Scientist: The target is a head-tail adaptor protein from Rhodobacterales, possibly just one domain of it, and the binder is a 91-residue minibinder.

Target sequence: MRAADFDIVVTFQKKIRVPNGGGGHVVDWPEEGDAGNAKRWAAVWSNRQSTSDEEVDGSRVANAADYRLIVRSDSFVQAVTHDWRVLIGGQPYAIKSVALPDRVRGTITMIIQGGQPT

Starting design: SEEEEKKAAEKLLEIYKSHVKEIALGYGDEDGALEQLDYFLEDFQLFIPKNDPEENKYFKKAYKELQKYVKKMKKKVAKKKKKKKKKKKKR

In silico complex, binder last:
Amino acid sequence: MRAADFDIVVTFQKKIRVPNGGGGHVVDWPEEGDAGNAKRWAAVWSNRQSTSDEEVDGSRVANAADYRLIVRSDSFVQAVTHDWRVLIGGQPYAIKSVALPDRVRGTITMIIQGGQPT
Amino acid sequence: SEEEEKKAAEKLLEIYKSHVKEIALGYGDEDGALEQLDYFLEDFQLFIPKNDPEENKYFKKAYKELQKYVKKMKKKVAKKKKKKKKKKKKR
């Protein structure tokens, strides 16, 4: 893929866990310019490959949109895990999976999910 | 045609400068940002045909302009990181 094929700006954000005083944690997110927050150009497609034929998950993921996100690999993006999130147009997407880097293309592919009502 | 090649090179340069700008302005990790900026230079270089000298001249000019722009933006990334560290404080 060429650099021009990555035509959508996304923001990767590493989760920050802040103690809440009750034995649990509150989730926070870094701001622009902070460690763990960086913009990348990406390619994003609908991940609507046919369901694996007859085995449809009845958990109603129809409300949540799964997307394939592809970015050029670098040392920052290689640290992204499912604990992170990605912003596209200001909308948060959960990172469901992160594939191993594609050494031939120099890219990393992720499955992301949006449409969360919270 | 020569005019179409010139327009293509100028348009490609604008696209790459836009990509470079977004990374430099939105970085949170200098090393990763610098890798991306180098990637854009390397990727742009692949548009420079090696067996067609007439196509080369517009893309070579655009590449030199992109090199200048990337150098400028790398300096901004370095300055922004230094300023950010000084600003880091306990509230």

Where does the binder sit?

Colleague: Its first two helices and their connecting loop cover the target's N-terminus, the strand from N37 to W41, and the stretch from R72 to F76. Its tail reaches toward target D34. Every structure here, and every gain, loss or tie in binding, comes from computation rather than measurement.

Scientist: The first step is F to A at position 40, in helix 2, where the ring rests against target A3. How does affinity compare with the starting design, our current lead?

Colleague: Predicted affinity is far lower, and the binder has no reliable placement. Alanine probably leaves a hollow beside the target's small methyl group.

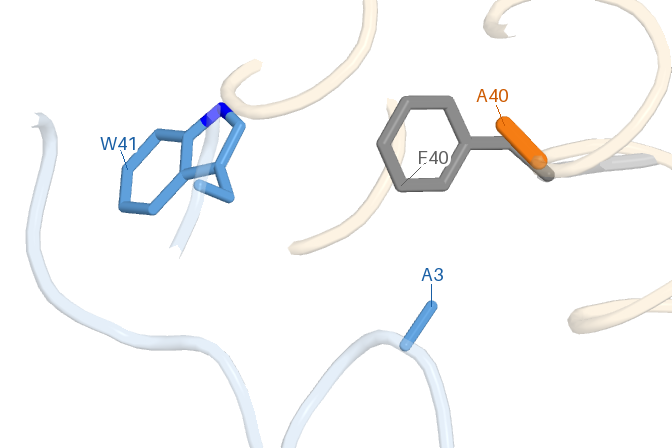
F to A at binder position 40, overlaid on the earlier pose near target A3 and W41, with the old side chain gray, the new one orange and target residues blue. In every panel, a dashed line is a polar contact in that particular model; the text goes by what most predictions agree on, which may be fewer bonds.

Scientist: Next is Y to F at position 39. This tyrosine touches target A3 and R72 and hydrogen-bonds to the A3 backbone. True or false: binding changes very little.

Colleague: False; predicted binding deteriorates sharply, leaving the pose uncertain. Only the hydroxyl is removed, which suggests that its hydrogen bonding matters.

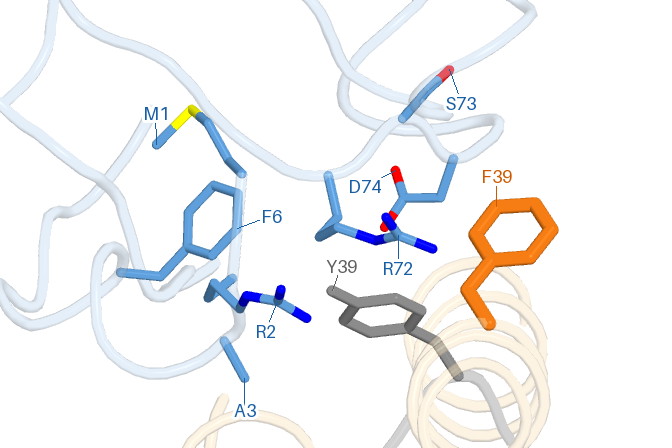
Y to F at binder position 39, with target A3, R72 and nearby residues.

Scientist: Take H to G at position 19 with G to D at position 26. H19, in helix 1, hydrogen-bonds to the backbone of target A3 and F6, lies against W41 and bonds to it through its own backbone. G26, in the loop, makes a backbone-to-backbone bond with target K39. Worse or better?

Colleague: Much worse in the prediction, with no dependable pose. Losing the histidine ring could be costly, but this step cannot separate the two substitutions.

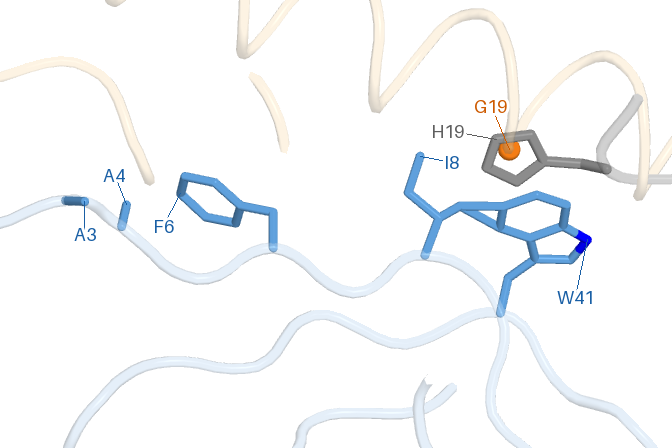
H to G at binder position 19, near target A3, F6 and W41.

Scientist: Should I prioritize G to S at position 32? That helix 2 glycine only grazes target R40, D74, S75 and F76.

Colleague: No; expected binding falls steeply, and the complex becomes uncertain. Glycine may let the helix approach more closely than even a small side chain allows.

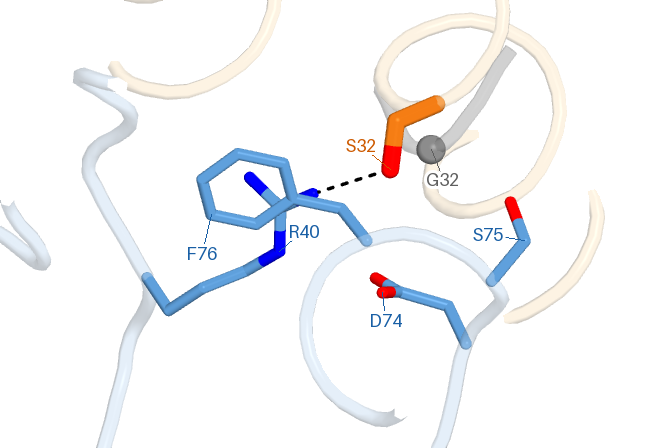
G to S at binder position 32, among target R40, D74, S75 and F76.

Scientist: Imagine only D to M at position 43. This helix 2 aspartate forms a salt bridge with target R2 and hydrogen-bonds to R2 and A3. How does affinity compare?

Colleague: It is computed to be far lower, without a trustworthy pose. Methionine has no charge and accepts hydrogen bonds poorly, so it likely cannot replace the carboxylate.

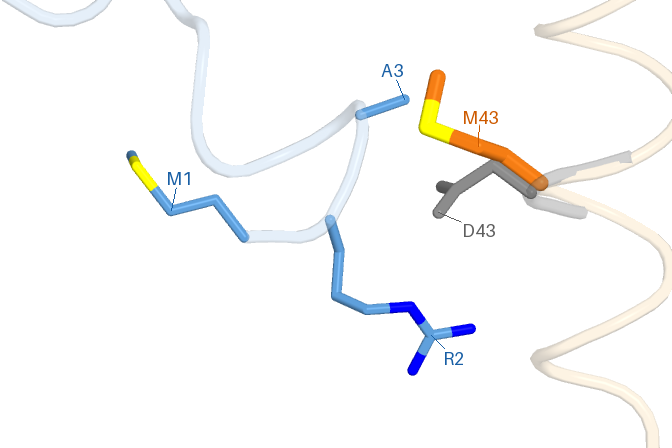
D to M at binder position 43, overlaid on the earlier pose beside target M1, R2 and A3.

Scientist: Now I to L at position 23, in helix 1, where isoleucine nestles against target R40 and W41. True or false: this makes little difference.

Colleague: False; modelled binding deteriorates greatly, and no clear arrangement emerges. Leucine is the same size but branches farther from the backbone, so shape seems to matter.

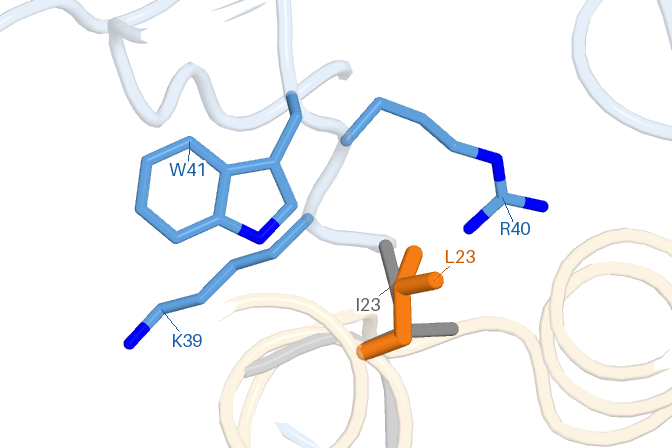
I to L at binder position 23, overlaid on the earlier pose beside target K39, R40 and W41.

Scientist: Is binding worse or better with H to F at position 19 plus L to E at position 46? The histidine links target A3, F6 and W41, while the leucine leans on target R2.

Colleague: Far worse, by the prediction, and the pose is unresolved. Phenylalanine keeps a ring but lacks histidine's hydrogen-bonding nitrogens. That may be the cause, though the glutamate could also contribute.

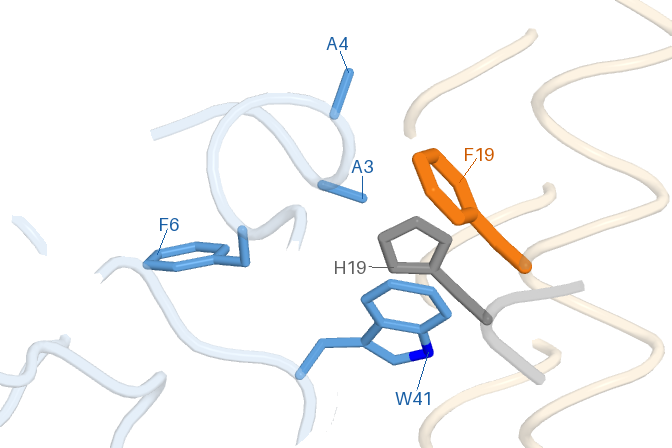
H to F at binder position 19, near target A3, F6 and W41.

Scientist: Should I prioritize Y to A at position 39, replacing the tyrosine between target A3 and R72?

Colleague: No; predicted binding drops heavily, with no credible placement. Alanine lacks both ring and hydroxyl. Together with the phenylalanine result, this suggests that the position needs more than hydrophobic bulk.

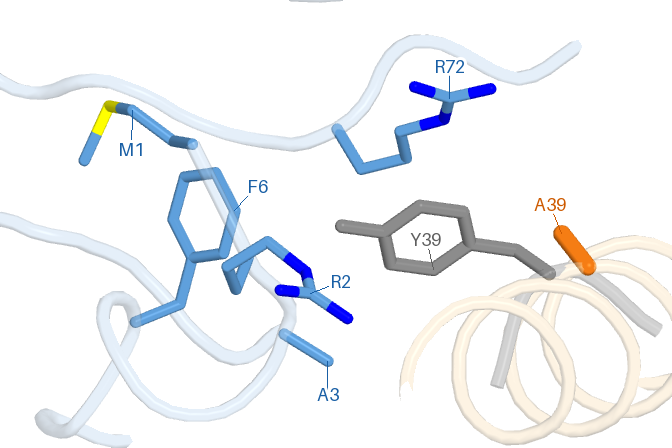
Y to A at binder position 39, overlaid on the earlier pose near target A3 and R72.

Scientist: Imagine F to E at position 47 with K to F at position 84. F47, in helix 2, rests on target R2, and K84, in helix 3, forms a salt bridge with target D34. How does affinity compare?

Colleague: Predicted affinity is higher, and this becomes the current lead. E47 forms a salt bridge with target R2, and F84 lies against target G33. Binder D43 gains a salt bridge with target R72, and H19 now presses on A3, while Y39 leaves A3 and Q36 stops leaning on R72. An acid plausibly suits the arginine, as a flat ring suits the glycine, but neither substitution can take the credit alone.

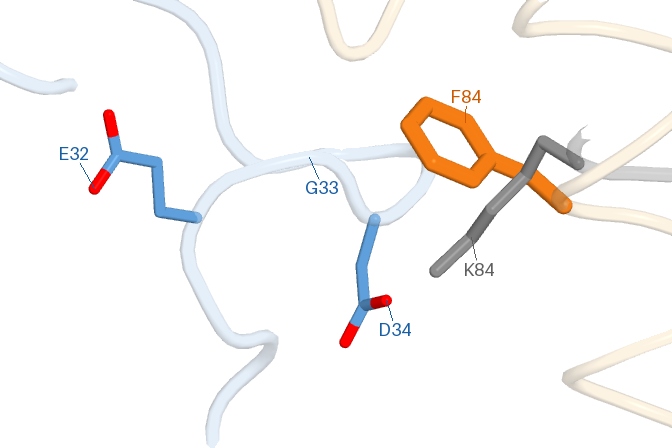
K to F at binder position 84, beside target E32, G33 and D34.

Scientist: On this lead, take I to L at position 23 again, against target R40 and W41. True or false: binding hardly changes.

Colleague: False; computed binding again deteriorates sharply. Leucine keeps its contact with W41 but loses R40, and binder G26 loses its backbone bond to target K39. Isoleucine's branching apparently fits both neighbors better.

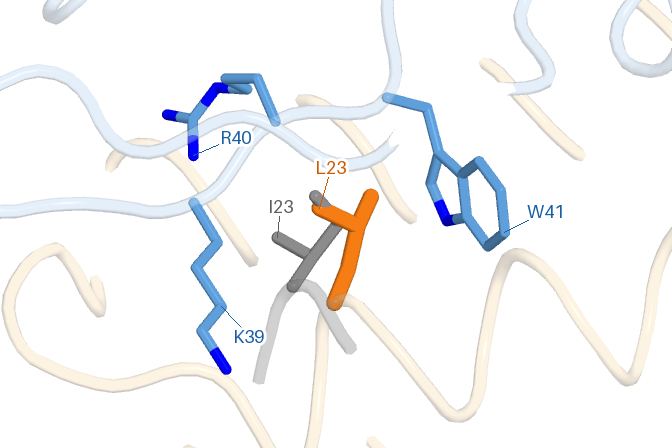
I to L at binder position 23, with target K39, R40 and W41.

Scientist: What about H to V at position 19 alone? Here the histidine touches and hydrogen-bonds to target A3 and W41. Worse or better?

Colleague: Predicted to be much worse, with the pose in doubt. This isolates position 19. Glycine, phenylalanine and valine all lack a polar ring, so histidine's mix of flat surface and hydrogen bonding is probably what fits.

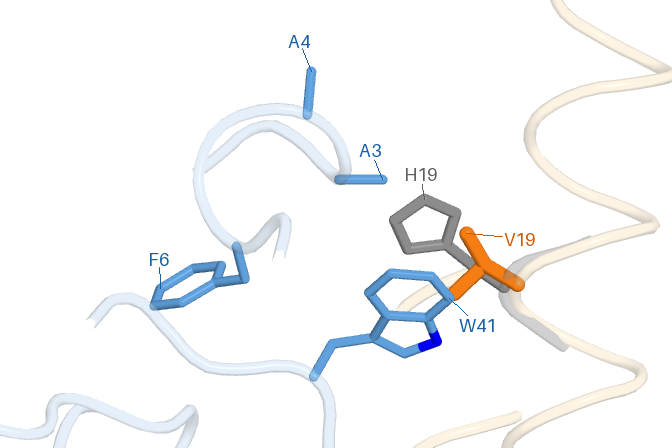
H to V at binder position 19, overlaid on the earlier pose near target A3, F6 and W41.

Scientist: Should I prioritize E to A at position 22? This helix 1 glutamate runs along target V9 and W41 and forms a salt bridge with K39.

Colleague: No; expected binding falls a long way, and the binder finds no convincing position. Alanine gives up both the charge and the length, and either could matter.

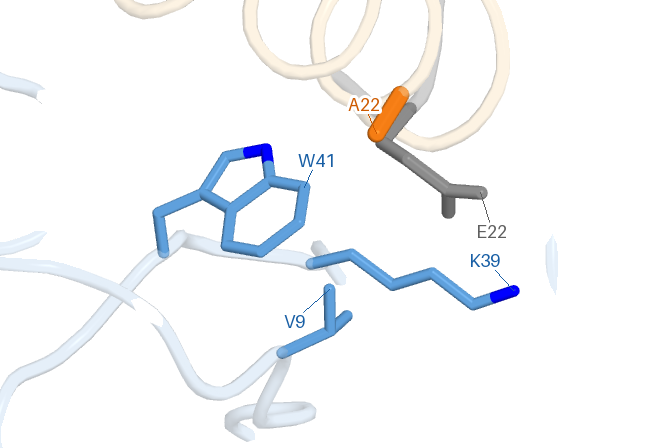
E to A at binder position 22, with target V9, K39 and W41.

Scientist: Imagine only D to N at position 31, a helix 2 residue that just brushes target S75. How does affinity compare?

Colleague: Modelled affinity is roughly unchanged, so the current lead stays. Asparagine brushes S75 too, suggesting that this peripheral position needs no charge. Binder E47 loses its salt bridge with target R2 at no evident cost, so that pairing may be dispensable.

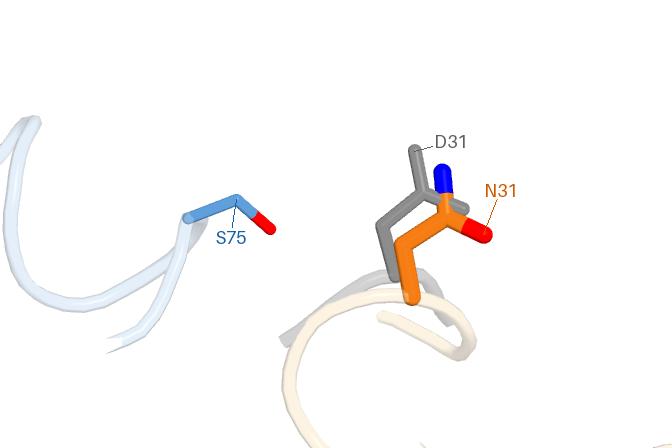
D to N at binder position 31, near target S75.

Scientist: Now E to D at position 22, the glutamate contacting target V9, W41 and K39. True or false: binding changes very little.

Colleague: False; predicted binding deteriorates severely, with no reliable pose. Aspartate keeps the charge but is one carbon shorter. The position likely needs enough length to cover V9 and W41 while reaching K39.

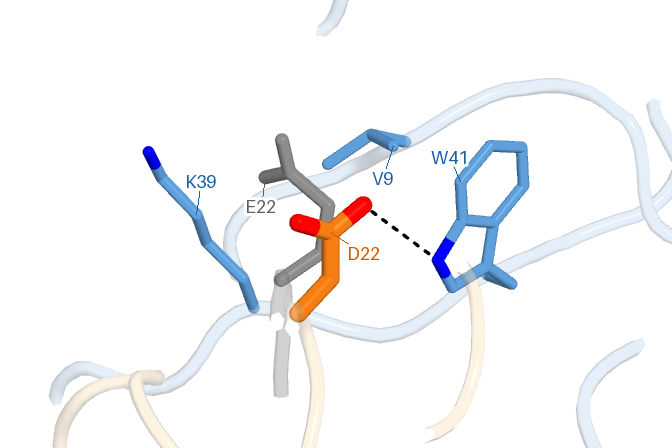
E to D at binder position 22, with target V9, K39 and W41.

Scientist: Return to G to S at position 32. In the current lead, this glycine's backbone hydrogen-bonds to target S75. Worse or better?

Colleague: Worse in the prediction, though less drastically than before. Serine bonds to target R40 and touches F76, but the S75 bond goes and binder D29 loses contact with F76. Binder I15 also picks up target A4. The new contacts apparently do not make up for crowding a close approach.

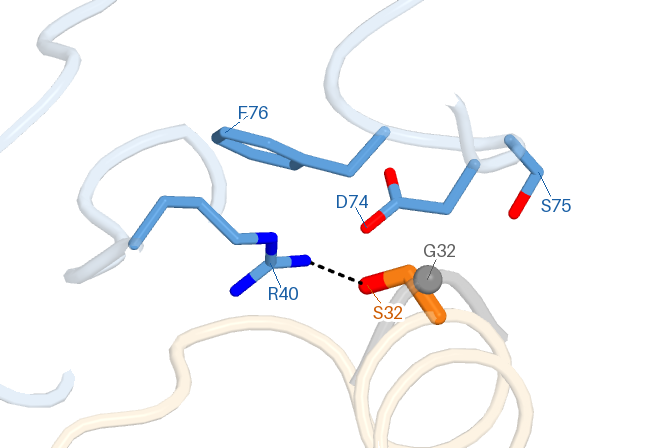
G to S at binder position 32, among target R40, D74, S75 and F76.

Scientist: Should I prioritize Y to F at position 27 with E to D at position 35? Y27, in the loop, skims target G33, D34 and N37. E35, in helix 2, lies against target D74 and hydrogen-bonds to S75 and its backbone.

Colleague: No; computed binding falls. F27 still only skims the target, at G33, N37 and A38, while D35 loses the hydrogen bonds and scarcely reaches D74 and S75. The shorter acid is the likelier cause, but it is not tested alone.

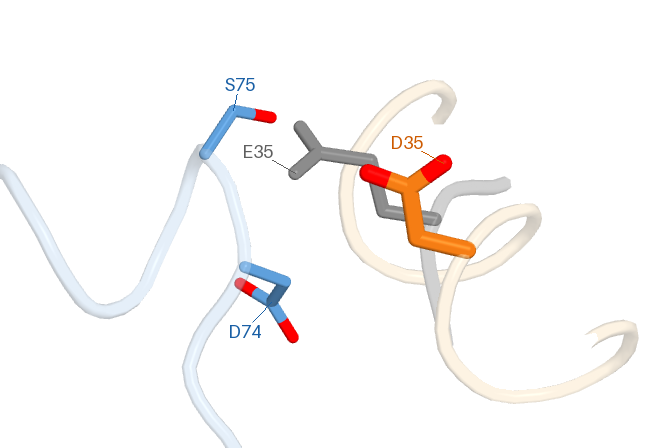
E to D at binder position 35, beside target D74 and S75.

Scientist: Imagine only E to F at position 30, in helix 2, where the glutamate has no lasting contact with the target. How does affinity compare?

Colleague: Predicted affinity is higher, making this the current lead. The phenylalanine has no lasting target contact either. Elsewhere, binder F84 gains contact with target A35, and G26 loses its backbone bond to target K39. The effect may be indirect; the contacts do not explain it.

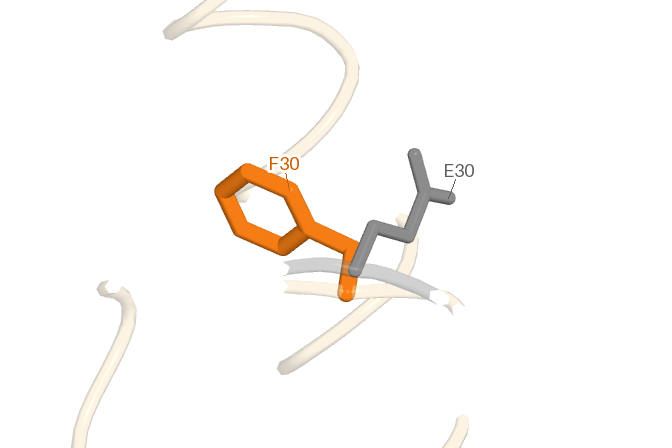
E to F at binder position 30, with no target residue close enough to be drawn.

Scientist: Now G to D at position 26 alone. In this lead, the loop glycine only grazes target G33 and N37. True or false: binding changes very little.

Colleague: False; predicted binding improves, and the substitution is kept. Aspartate settles against target A38 and K39 and hydrogen-bonds to the K39 backbone, plausibly reattaching the loop to that strand. The earlier loss with this substitution may therefore reflect the accompanying H to G at position 19, although the background differs too.

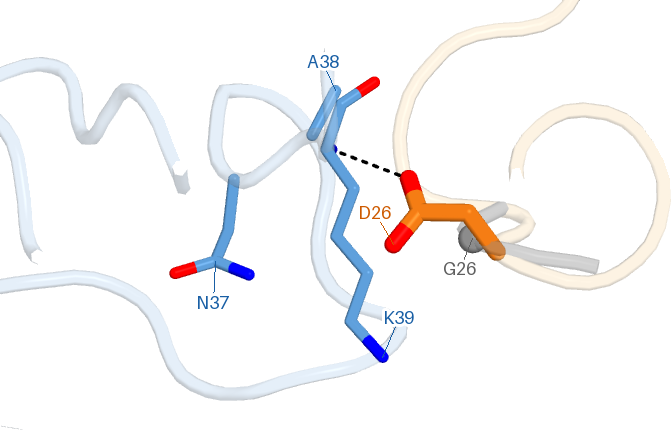
G to D at binder position 26, beside target N37, A38 and K39.

Scientist: Which design is best overall?

Colleague: That one, which carries G to D at position 26, E to F at position 30, F to E at position 47 and K to F at position 84. It is predicted to bind far better than the start, with a confidently modelled interface.

Final design: SEEEEKKAAEKLLEIYKSHVKEIALDYGDFDGALEQLDYFLEDFQLEIPKNDPEENKYFKKAYKELQKYVKKMKKKVAKKKKKFKKKKKKR

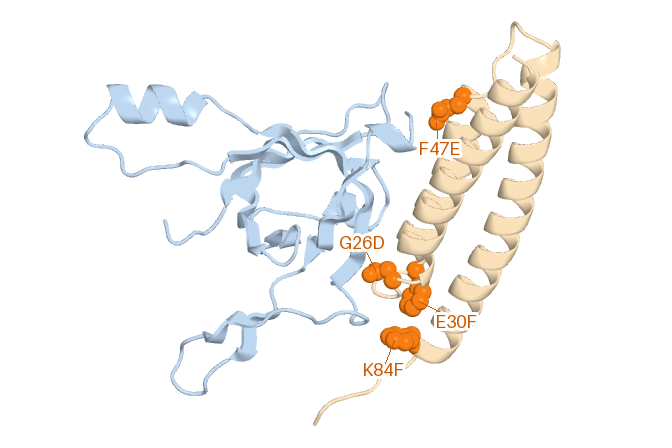
The whole final complex, with the target pale blue, the binder pale orange and side chains that differ from the start as orange spheres.

Scientist: So what does this target want from a binder?

Colleague: On helix 1, the predictions favor H19's polar ring between target A3 and W41, a long acid at position 22 reaching target K39, and isoleucine at position 23 against target R40 and W41. In the loop, they favor aspartate at position 26, bonded to the target strand.

On helix 2, they favor glycine at position 32, tyrosine with its hydroxyl at position 39, a large ring at position 40 and probably the longer acid at position 35. Binder Q36 hydrogen-bonds to target R72 and D74, though it is never varied. Acids suit the target's arginines: in the final model, binder D29 pairs with R40, and E42 and D43 with R72. F30 is favored for unclear reasons, and E47 and F84 only as a pair.

The predictions argue against shortening the acids that reach the target, removing hydrogen-bonding groups at positions 19, 39 and 43, or crowding position 32. Even swaps that look conservative, such as leucine for I23, are expected to cost a great deal of binding at the center of this interface.